Fitting an Antibody to a DUF3558 Domain-Containing Protein

How does an antibody grip a surface that is part oily and part polar? This site on a DUF3558 domain-containing protein from Chlorobiaceae mixes aliphatic and aromatic side chains with amides, hydroxyls and exposed backbone. A binder must cover the nonpolar patches while giving polar groups something in return for the water they lose.

The target sequence is: MFPGGCTNVSDTETSSISGQSARQGLIEPCELITREDAERILGEPVLKGERSEQEAVGLKLCMYNPVDTNSWGFLQVALTQSAFMPENGLPPSDIFFSIRDAMSETRQDLEGLGDSAFIATGGLYLLKDEYYISIGAGNIDRPDVQERLKRAGKQALERLELLL

The starting antibody's heavy and light variable domains are: VH: QVQLVQSGAEVKKPGASVKVSCKASGYTFTTYQINWVRQAPGQGLEWMGLIYVNSGDTNYAQKLQGRVTMTTDTSTSTAYMELRSLRSDDTAVYYCARTNQLGTDIYWGQGTLVTVSS VL: DIQMTQSPSSLSASVGDRVTITCKASQNILIFLGWYQQKPGKAPKRLIYSAKTLESGVPSRFSGSGSGTEFTLTISNLQPEDFATYYCQQDLAFSWTFGQGTKLEIK

In silico complex, binder last:
Amino acid sequence: MFPGGCTNVSDTETSSISGQSARQGLIEPCELITREDAERILGEPVLKGERSEQEAVGLKLCMYNPVDTNSWGFLQVALTQSAFMPENGLPPSDIFFSIRDAMSETRQDLEGLGDSAFIATGGLYLLKDEYYISIGAGNIDRPDVQERLKRAGKQALERLELLL
Amino acid sequence: QVQLVQSGAEVKKPGASVKVSCKASGYTFTTYQINWVRQAPGQGLEWMGLIYVNSGDTNYAQKLQGRVTMTTDTSTSTAYMELRSLRSDDTAVYYCARTNQLGTDIYWGQGTLVTVSS
Amino acid sequence: DIQMTQSPSSLSASVGDRVTITCKASQNILIFLGWYQQKPGKAPKRLIYSAKTLESGVPSRFSGSGSGTEFTLTISNLQPEDFATYYCQQDLAFSWTFGQGTKLEIK
Repeated sequence: MFPGGCTNVSDTETSSISGQSARQGLIEPCELITREDAERILGEPVLKGERSEQEAVGLKLCMYNPVDTNSWGFLQVALTQSAFMPENGLPPSDIFFSIRDAMSETRQDLEGLGDSAFIATGGLYLLKDEYYISIGAGNIDRPDVQERLKRAGKQALERLELLL
Repeated sequence: QVQLVQSGAEVKKPGASVKVSCKASGYTFTTYQINWVRQAPGQGLEWMGLIYVNSGDTNYAQKLQGRVTMTTDTSTSTAYMELRSLRSDDTAVYYCARTNQLGTDIYWGQGTLVTVSS
Repeated sequence: DIQMTQSPSSLSASVGDRVTITCKASQNILIFLGWYQQKPGKAPKRLIYSAKTLESGVPSRFSGSGSGTEFTLTISNLQPEDFATYYCQQDLAFSWTFGQGTKLEIK
């Protein structure tokens, strides 16, 4: 019933409440796709999600690497959100559409996934309201990778809806 | 400590190919990107392309489409850039650069001089 | 393709001066712009990314500004080690384009 590591409060930092990102509506990409979700999507054990961020563009990142160091499996979830953007920073949708337009010749547009979605170099790119999500899972020329990306994208959107 | 060590200088004739290597150490090779940049003598920097090590996805400069191939060998933590059908104006120093997904971290190799002489 | 036009192509200045280098993008690149310094025989060194974020260890006399299509690198209180060639670089959407460079010479 209580999934470890999938909460916005970051249970690994329970004794350090000041490190929680749940305040002010911040969403963590490790909560959009939990470690358990990543293991199910990849079909193999993964390490704890590695978190990183780039505040200038409101970006948070969660990286799931395989336990097996010989495996090529990985799942990367990036989230750009207004709540993490600096004062007077860019709308997440502006960033999404600028990237999409720059990839107009190479992207594969998708229907029925958020407000807008496409697959291109780097993985799946997806917009829902002012939440820009990107997901990497492997070489996009492979059909199994594209299916994995779409599955992860659907999961991330479902979790986003629950966290809002 | 992060290091990117590139292969040694090469001299090639027009029409040949060159393959420059970039061996990485001190970080998890598969979680970063490798960009390739060249600089002709006395000229500016020219981006050639990138490769995502973990996926093998590439994006090449439009000018070089059809002549360049970027690959990696994760067992040796080495990236490669191959440029085919060499011309004299391909004479340059070729750099590899490692970047993270966030764009907040960048690390350069020492450069490899490739001379194409007629 | 996104083109980057840098000006001036060269300038001369004295130690202690304040100099400004500009960069124009052929289309809106938001804030996805970096500034690089290069000395002869060396690999480029990034000074600034995301238009105005200084790399760790870069002196505060370097500053970047701008968004959209016009960007500026300002170097205040020039030091002897600042005489080099400077490049702007766009990094929107997994490709890079460098400006032509600005050679900053002493005197």

Residues are numbered sequentially along each chain, without a standard antibody scheme. Every structure and outcome here comes from computation, and none from a laboratory measurement.

Does the light L30G variant still hold onto the target as well as the starting design? No, it is predicted to hold on far less well. Light Leu30, in CDR-L1, rests against the target's Leu90, Ile95 and Ser98. With glycine there, the antibody cannot be placed reliably. Losing that nonpolar cover, or loosening the loop, may be too costly when nothing else changes. The starting design stays.

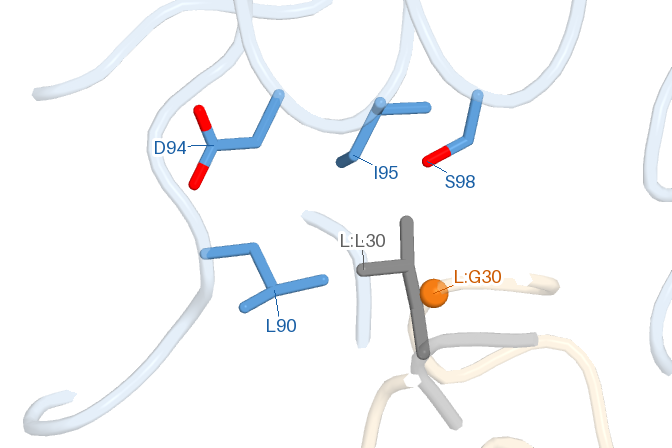
Light L30G is shown near target Leu90, Ile95 and Ser98, with the old side chain gray, the new one orange and target residues blue. The close-ups each come from a single predicted structure, whose polar contacts are dashed; the description keeps to bonds found in a majority of the models.

Would heavy D57E + light L30G bind better or worse than the best design so far? Worse, by prediction. Heavy Asp57, in CDR-H2, lies against target Thr121 and hydrogen-bonds to the backbone of Gly122 and Ile140. The longer glutamate trades these for contact with target Asn139, while light Gly30 only grazes target Leu90. Heavy Tyr52 also leaves the target's Thr121 and Gly122. Either mutation could contribute, and the pair is set aside.

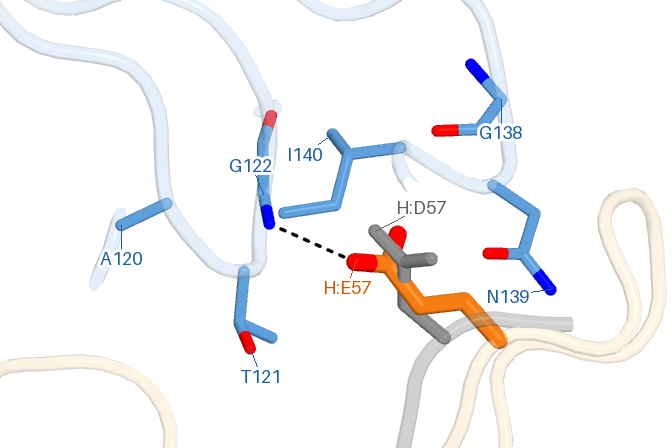
Heavy D57E is shown with target Thr121, Gly122, Asn139 and Ile140.

Is heavy N54Y + light L92N a good idea or a bad idea for binding? A bad one, as predicted binding drops sharply. Beforehand, heavy Asn54 in CDR-H2 touches target Phe74, and light Leu92 in CDR-L3 touches target Ser98. One mutation adds bulk and the other replaces a hydrocarbon with an amide, but no dependable structure emerges to show which matters. Neither is kept.

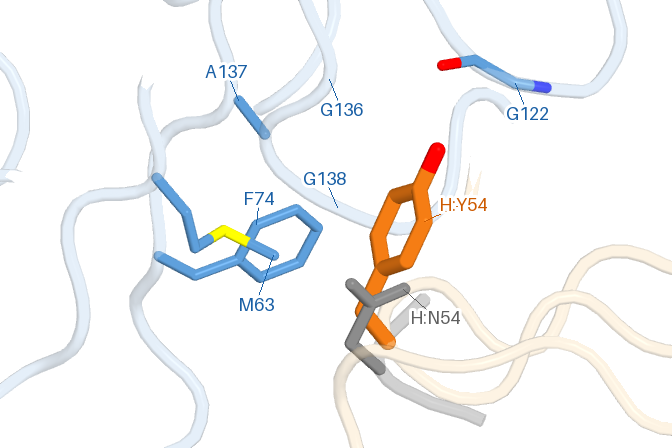
Heavy N54Y is overlaid on the earlier design's pose, near target Met63, Phe74 and Gly138.

Is binding impaired by heavy N54Y + T58V + T104Q? Yes, it is predicted to be. Heavy Tyr54 still meets target Phe74, and heavy Val58 skims target Thr121 as threonine does. In CDR-H3, heavy Gln104 exchanges packing against target Gln54 for a hydrogen bond to the backbone of Glu53. Meanwhile, heavy Asp57 loses its hydrogen bonds to the target backbone, which may outweigh the new bond. The starting design remains the best so far.

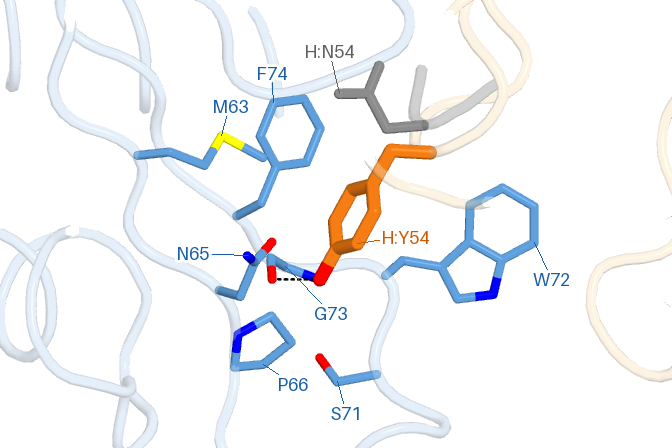
Heavy N54Y is shown beside target Met63, Trp72 and Phe74.

True or false: heavy Q33Y + heavy D57E + light L30G changes binding very little? False; predicted binding improves greatly, and all three mutations are carried forward. Heavy Glu57 now contacts target Thr121 and Asn139 and retains the hydrogen bond to the Gly122 backbone. Light Gly30 again hardly reaches target Leu90, but nearby light Gln27 gains a hydrogen bond to the backbone of target Ser98, and light Ile31 gains contact with target Ala56.

Only heavy Q33Y separates this variant from the second trial, so it makes the difference in this combination. Yet neither glutamine nor tyrosine at that CDR-H1 position touches the target steadily. The ring may brace neighboring loops, though the contacts do not establish this.

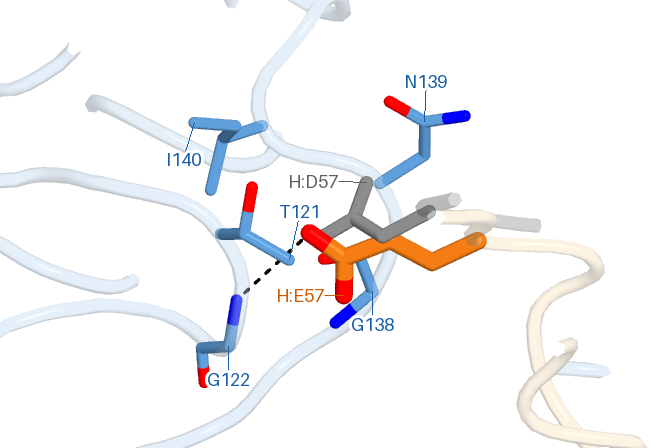
Heavy D57E is shown among target Thr121, Gly122, Gly138, Asn139 and Ile140.

Does heavy G56F + light S50Y hold on as well as this new best design? Yes, and it is predicted to hold on better. Heavy Gly56 in CDR-H2 scarcely meets target Asn139, whereas phenylalanine reaches target Trp72. In CDR-L2, light Ser50 hydrogen-bonds to target Gln54, whereas tyrosine lies across Gln54, Ala56 and Val57. The rings plausibly bury enough surface to offset that lost bond and some lost CDR-H3 packing. Both are kept, their separate contributions unknown.

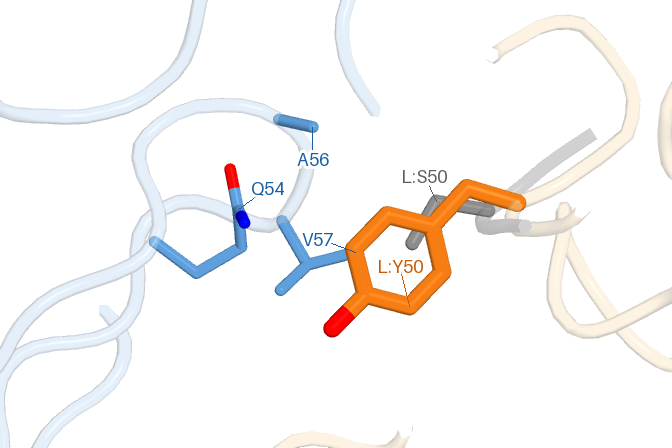
Light S50Y is shown with target Gln54, Ala56 and Val57.

Would heavy F56V + light F32L bind better or worse than the best design so far? Far worse, according to the prediction. Heavy Val56 only brushes target Trp72, which the larger ring rests against. Light Phe32, in CDR-L1, contacts target Val57 and Ile95, but leucine meets Ile99 instead, and the antibody sits in a different pose. The smaller side chains probably fail to fill the same spaces, so both phenylalanines stay.

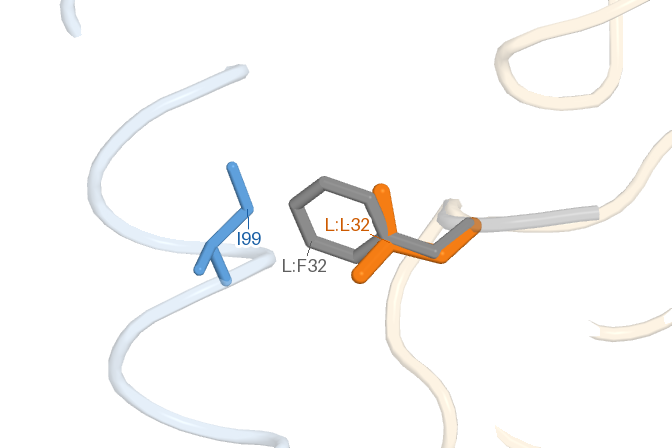
Light F32L is shown near target Ile99, with the old binder overlaid on the new pose.

What about light Q27Y + Y50L + L92N: good idea or bad? Bad, with a large fall in predicted binding. These mutations remove the light Gln27 amide that bonds to the backbone of target Ser98 and Ala102, the light Tyr50 ring over target Gln54, Ala56 and Val57, and the light Leu92 hydrocarbon against target Ser98 and Ile99. No trustworthy pose results, and the set is dropped. L92N also appears in the third trial, which makes it suspect without isolating it.

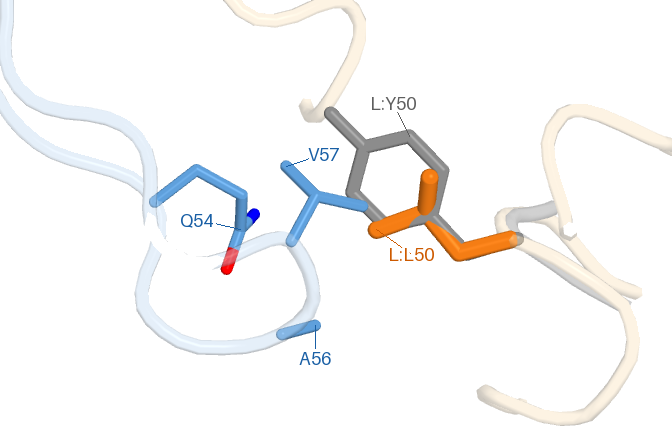
Light Y50L is shown beside target Gln54, Ala56 and Val57.

Does light F32I + L92M impair binding? Yes, severely in the prediction. Light Met92 preserves leucine's contacts with target Ser98 and Ile99. Light Ile32, however, leaves target Val57 and Ile95 and just grazes Met1. The pose shifts, and light Ile31 loses target Leu90. The missing ring is the likelier cause, although the mutations come together. Neither is adopted.

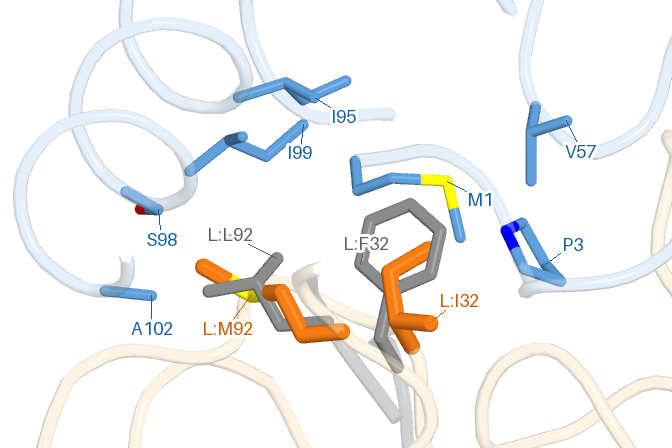
Light F32I + L92M is shown with target Met1, Val57, Ile95, Ser98 and Ile99.

True or false: light A93W makes little difference to binding? False; computed binding deteriorates greatly. Light Ala93, in CDR-L3, sets its methyl group against Met103 in a target helix. With tryptophan, no reliable arrangement is found, suggesting that there is too little room for so large a ring system. Alanine stays.

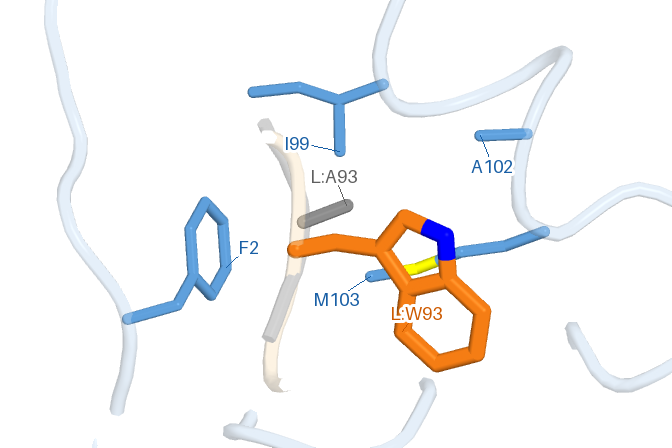
Light A93W is shown near target Ile99, Ala102 and Met103.

Does the heavy Y52F variant still hold onto the target as well as before? Yes, and its predicted grip is better. Heavy Tyr52, in CDR-H2, by now makes only glancing contact with target Phe74 and Gln76. Phenylalanine settles against target Thr121 and Gly122, the pose shifts, and heavy Leu102 regains target Leu61. Removing the hydroxyl may let the ring sit closer without burying an unpaired polar group. The mutation is carried forward.

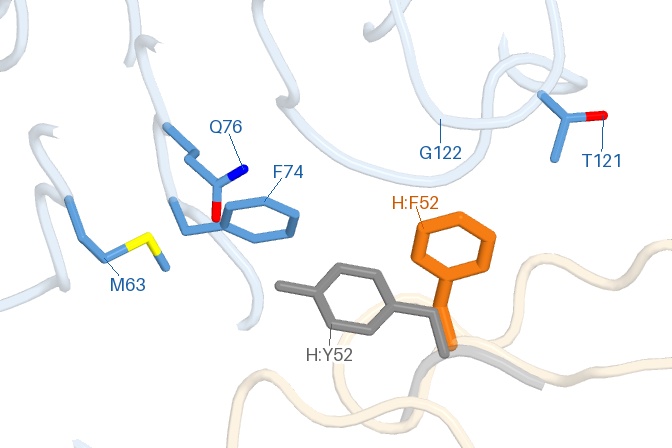
Heavy Y52F is shown with target Phe74, Gln76, Thr121 and Gly122.

Would light I31M + F32W bind better or worse than the best design so far? It is expected to bind much worse. Light Ile31 contacts target Val57 and Leu90, whereas methionine merely skims Ala56. Light Trp32 keeps target Val57 but loses Ile95. As the pose shifts, hydrogen bonds from light Gln27 to target Ala102 and from light Asn28 to target Asp94 disappear. Shape seems to matter here beyond oiliness alone, and the pair is discarded.

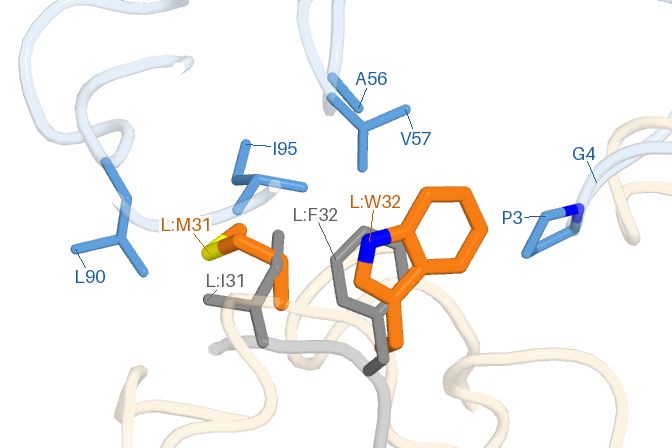
Light I31M + F32W is shown with target Ala56, Val57, Leu90 and Ile95.

Is light I31E + F32L + A93V a good or bad idea? A bad one, since predicted affinity falls steeply. Light Val93 extends alanine's contact with target Met103 to Ile99 and Ala102. But light Glu31 and Leu32 give up the close fit against target Val57, Leu90 and Ile95, and the shifted pose breaks hydrogen bonds from light Gln27 and Asn28. A charge and a smaller side chain probably suit that oily patch poorly. All three are dropped, leaving valine's own effect unknown.

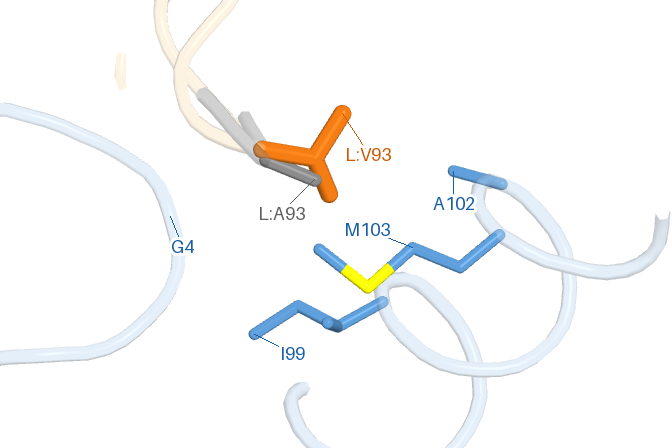
Light A93V is shown beside target Ile99, Ala102 and Met103.

Is binding impaired by heavy E57D + heavy Q101S + light F94T? Yes, the predicted loss is large. Heavy Asp57 keeps target Asn139 but loses Thr121 and the bond to Gly122. Heavy Gln101, in CDR-H3, lies against target Leu61 and hydrogen-bonds to Gln76, both of which serine hardly reaches. In CDR-L3, light Phe94 covers target Thr121 and Gly122, while threonine meets Met103 and Thr121. Each side chain shrinks, so lost reach is a plausible shared cause. None is kept.

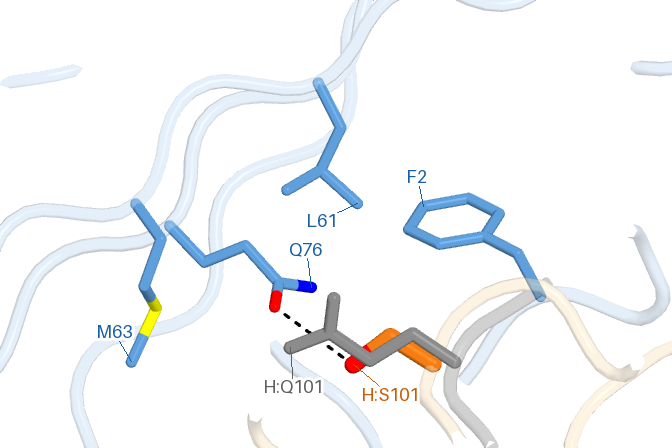
Heavy Q101S is shown with target Phe2, Leu61, Met63 and Gln76.

The best design overall carries heavy Q33Y + Y52F + G56F + D57E and light L30G + S50Y. It is predicted to bind far better than the start, with a confidently modelled interface.

Its sequence is: VH: QVQLVQSGAEVKKPGASVKVSCKASGYTFTTYYINWVRQAPGQGLEWMGLIFVNSFETNYAQKLQGRVTMTTDTSTSTAYMELRSLRSDDTAVYYCARTNQLGTDIYWGQGTLVTVSS VL: DIQMTQSPSSLSASVGDRVTITCKASQNIGIFLGWYQQKPGKAPKRLIYYAKTLESGVPSRFSGSGSGTEFTLTISNLQPEDFATYYCQQDLAFSWTFGQGTKLEIK

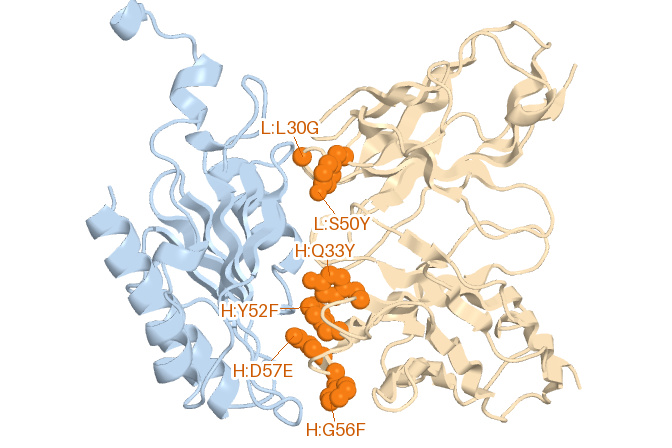
The whole final complex is shown with the target pale blue, the binder pale orange and side chains that differ from the start as orange spheres.

What, then, does this target want? On the light chain, the predictions favor closely fitted nonpolar side chains: Ile31 and Phe32 against target Val57, Leu90 and Ile95, and Leu92 and a small Ala93 along the target's helix. Light Gln27 and Asn28 supply amides that hydrogen-bond to that helical stretch.

Aromatic rings are favored at light Tyr50 over target Gln54, Ala56 and Val57, at heavy Phe56 against target Trp72, and at heavy Phe52 and light Phe94 over target Thr121 and Gly122. Long polar side chains, heavy Glu57 and Gln101, reach the target's Gly122 backbone and Gln76 respectively, while heavy Tyr33 appears to help indirectly.

The predictions argue against tryptophan at light position 93 and against making light L30G on its own. With less certainty, because the mutations come in groups, they also discourage replacing light Phe32, putting charged or polar groups at light positions 31 and 92, placing tyrosine at heavy position 54, and shortening the side chains that reach the target's polar groups.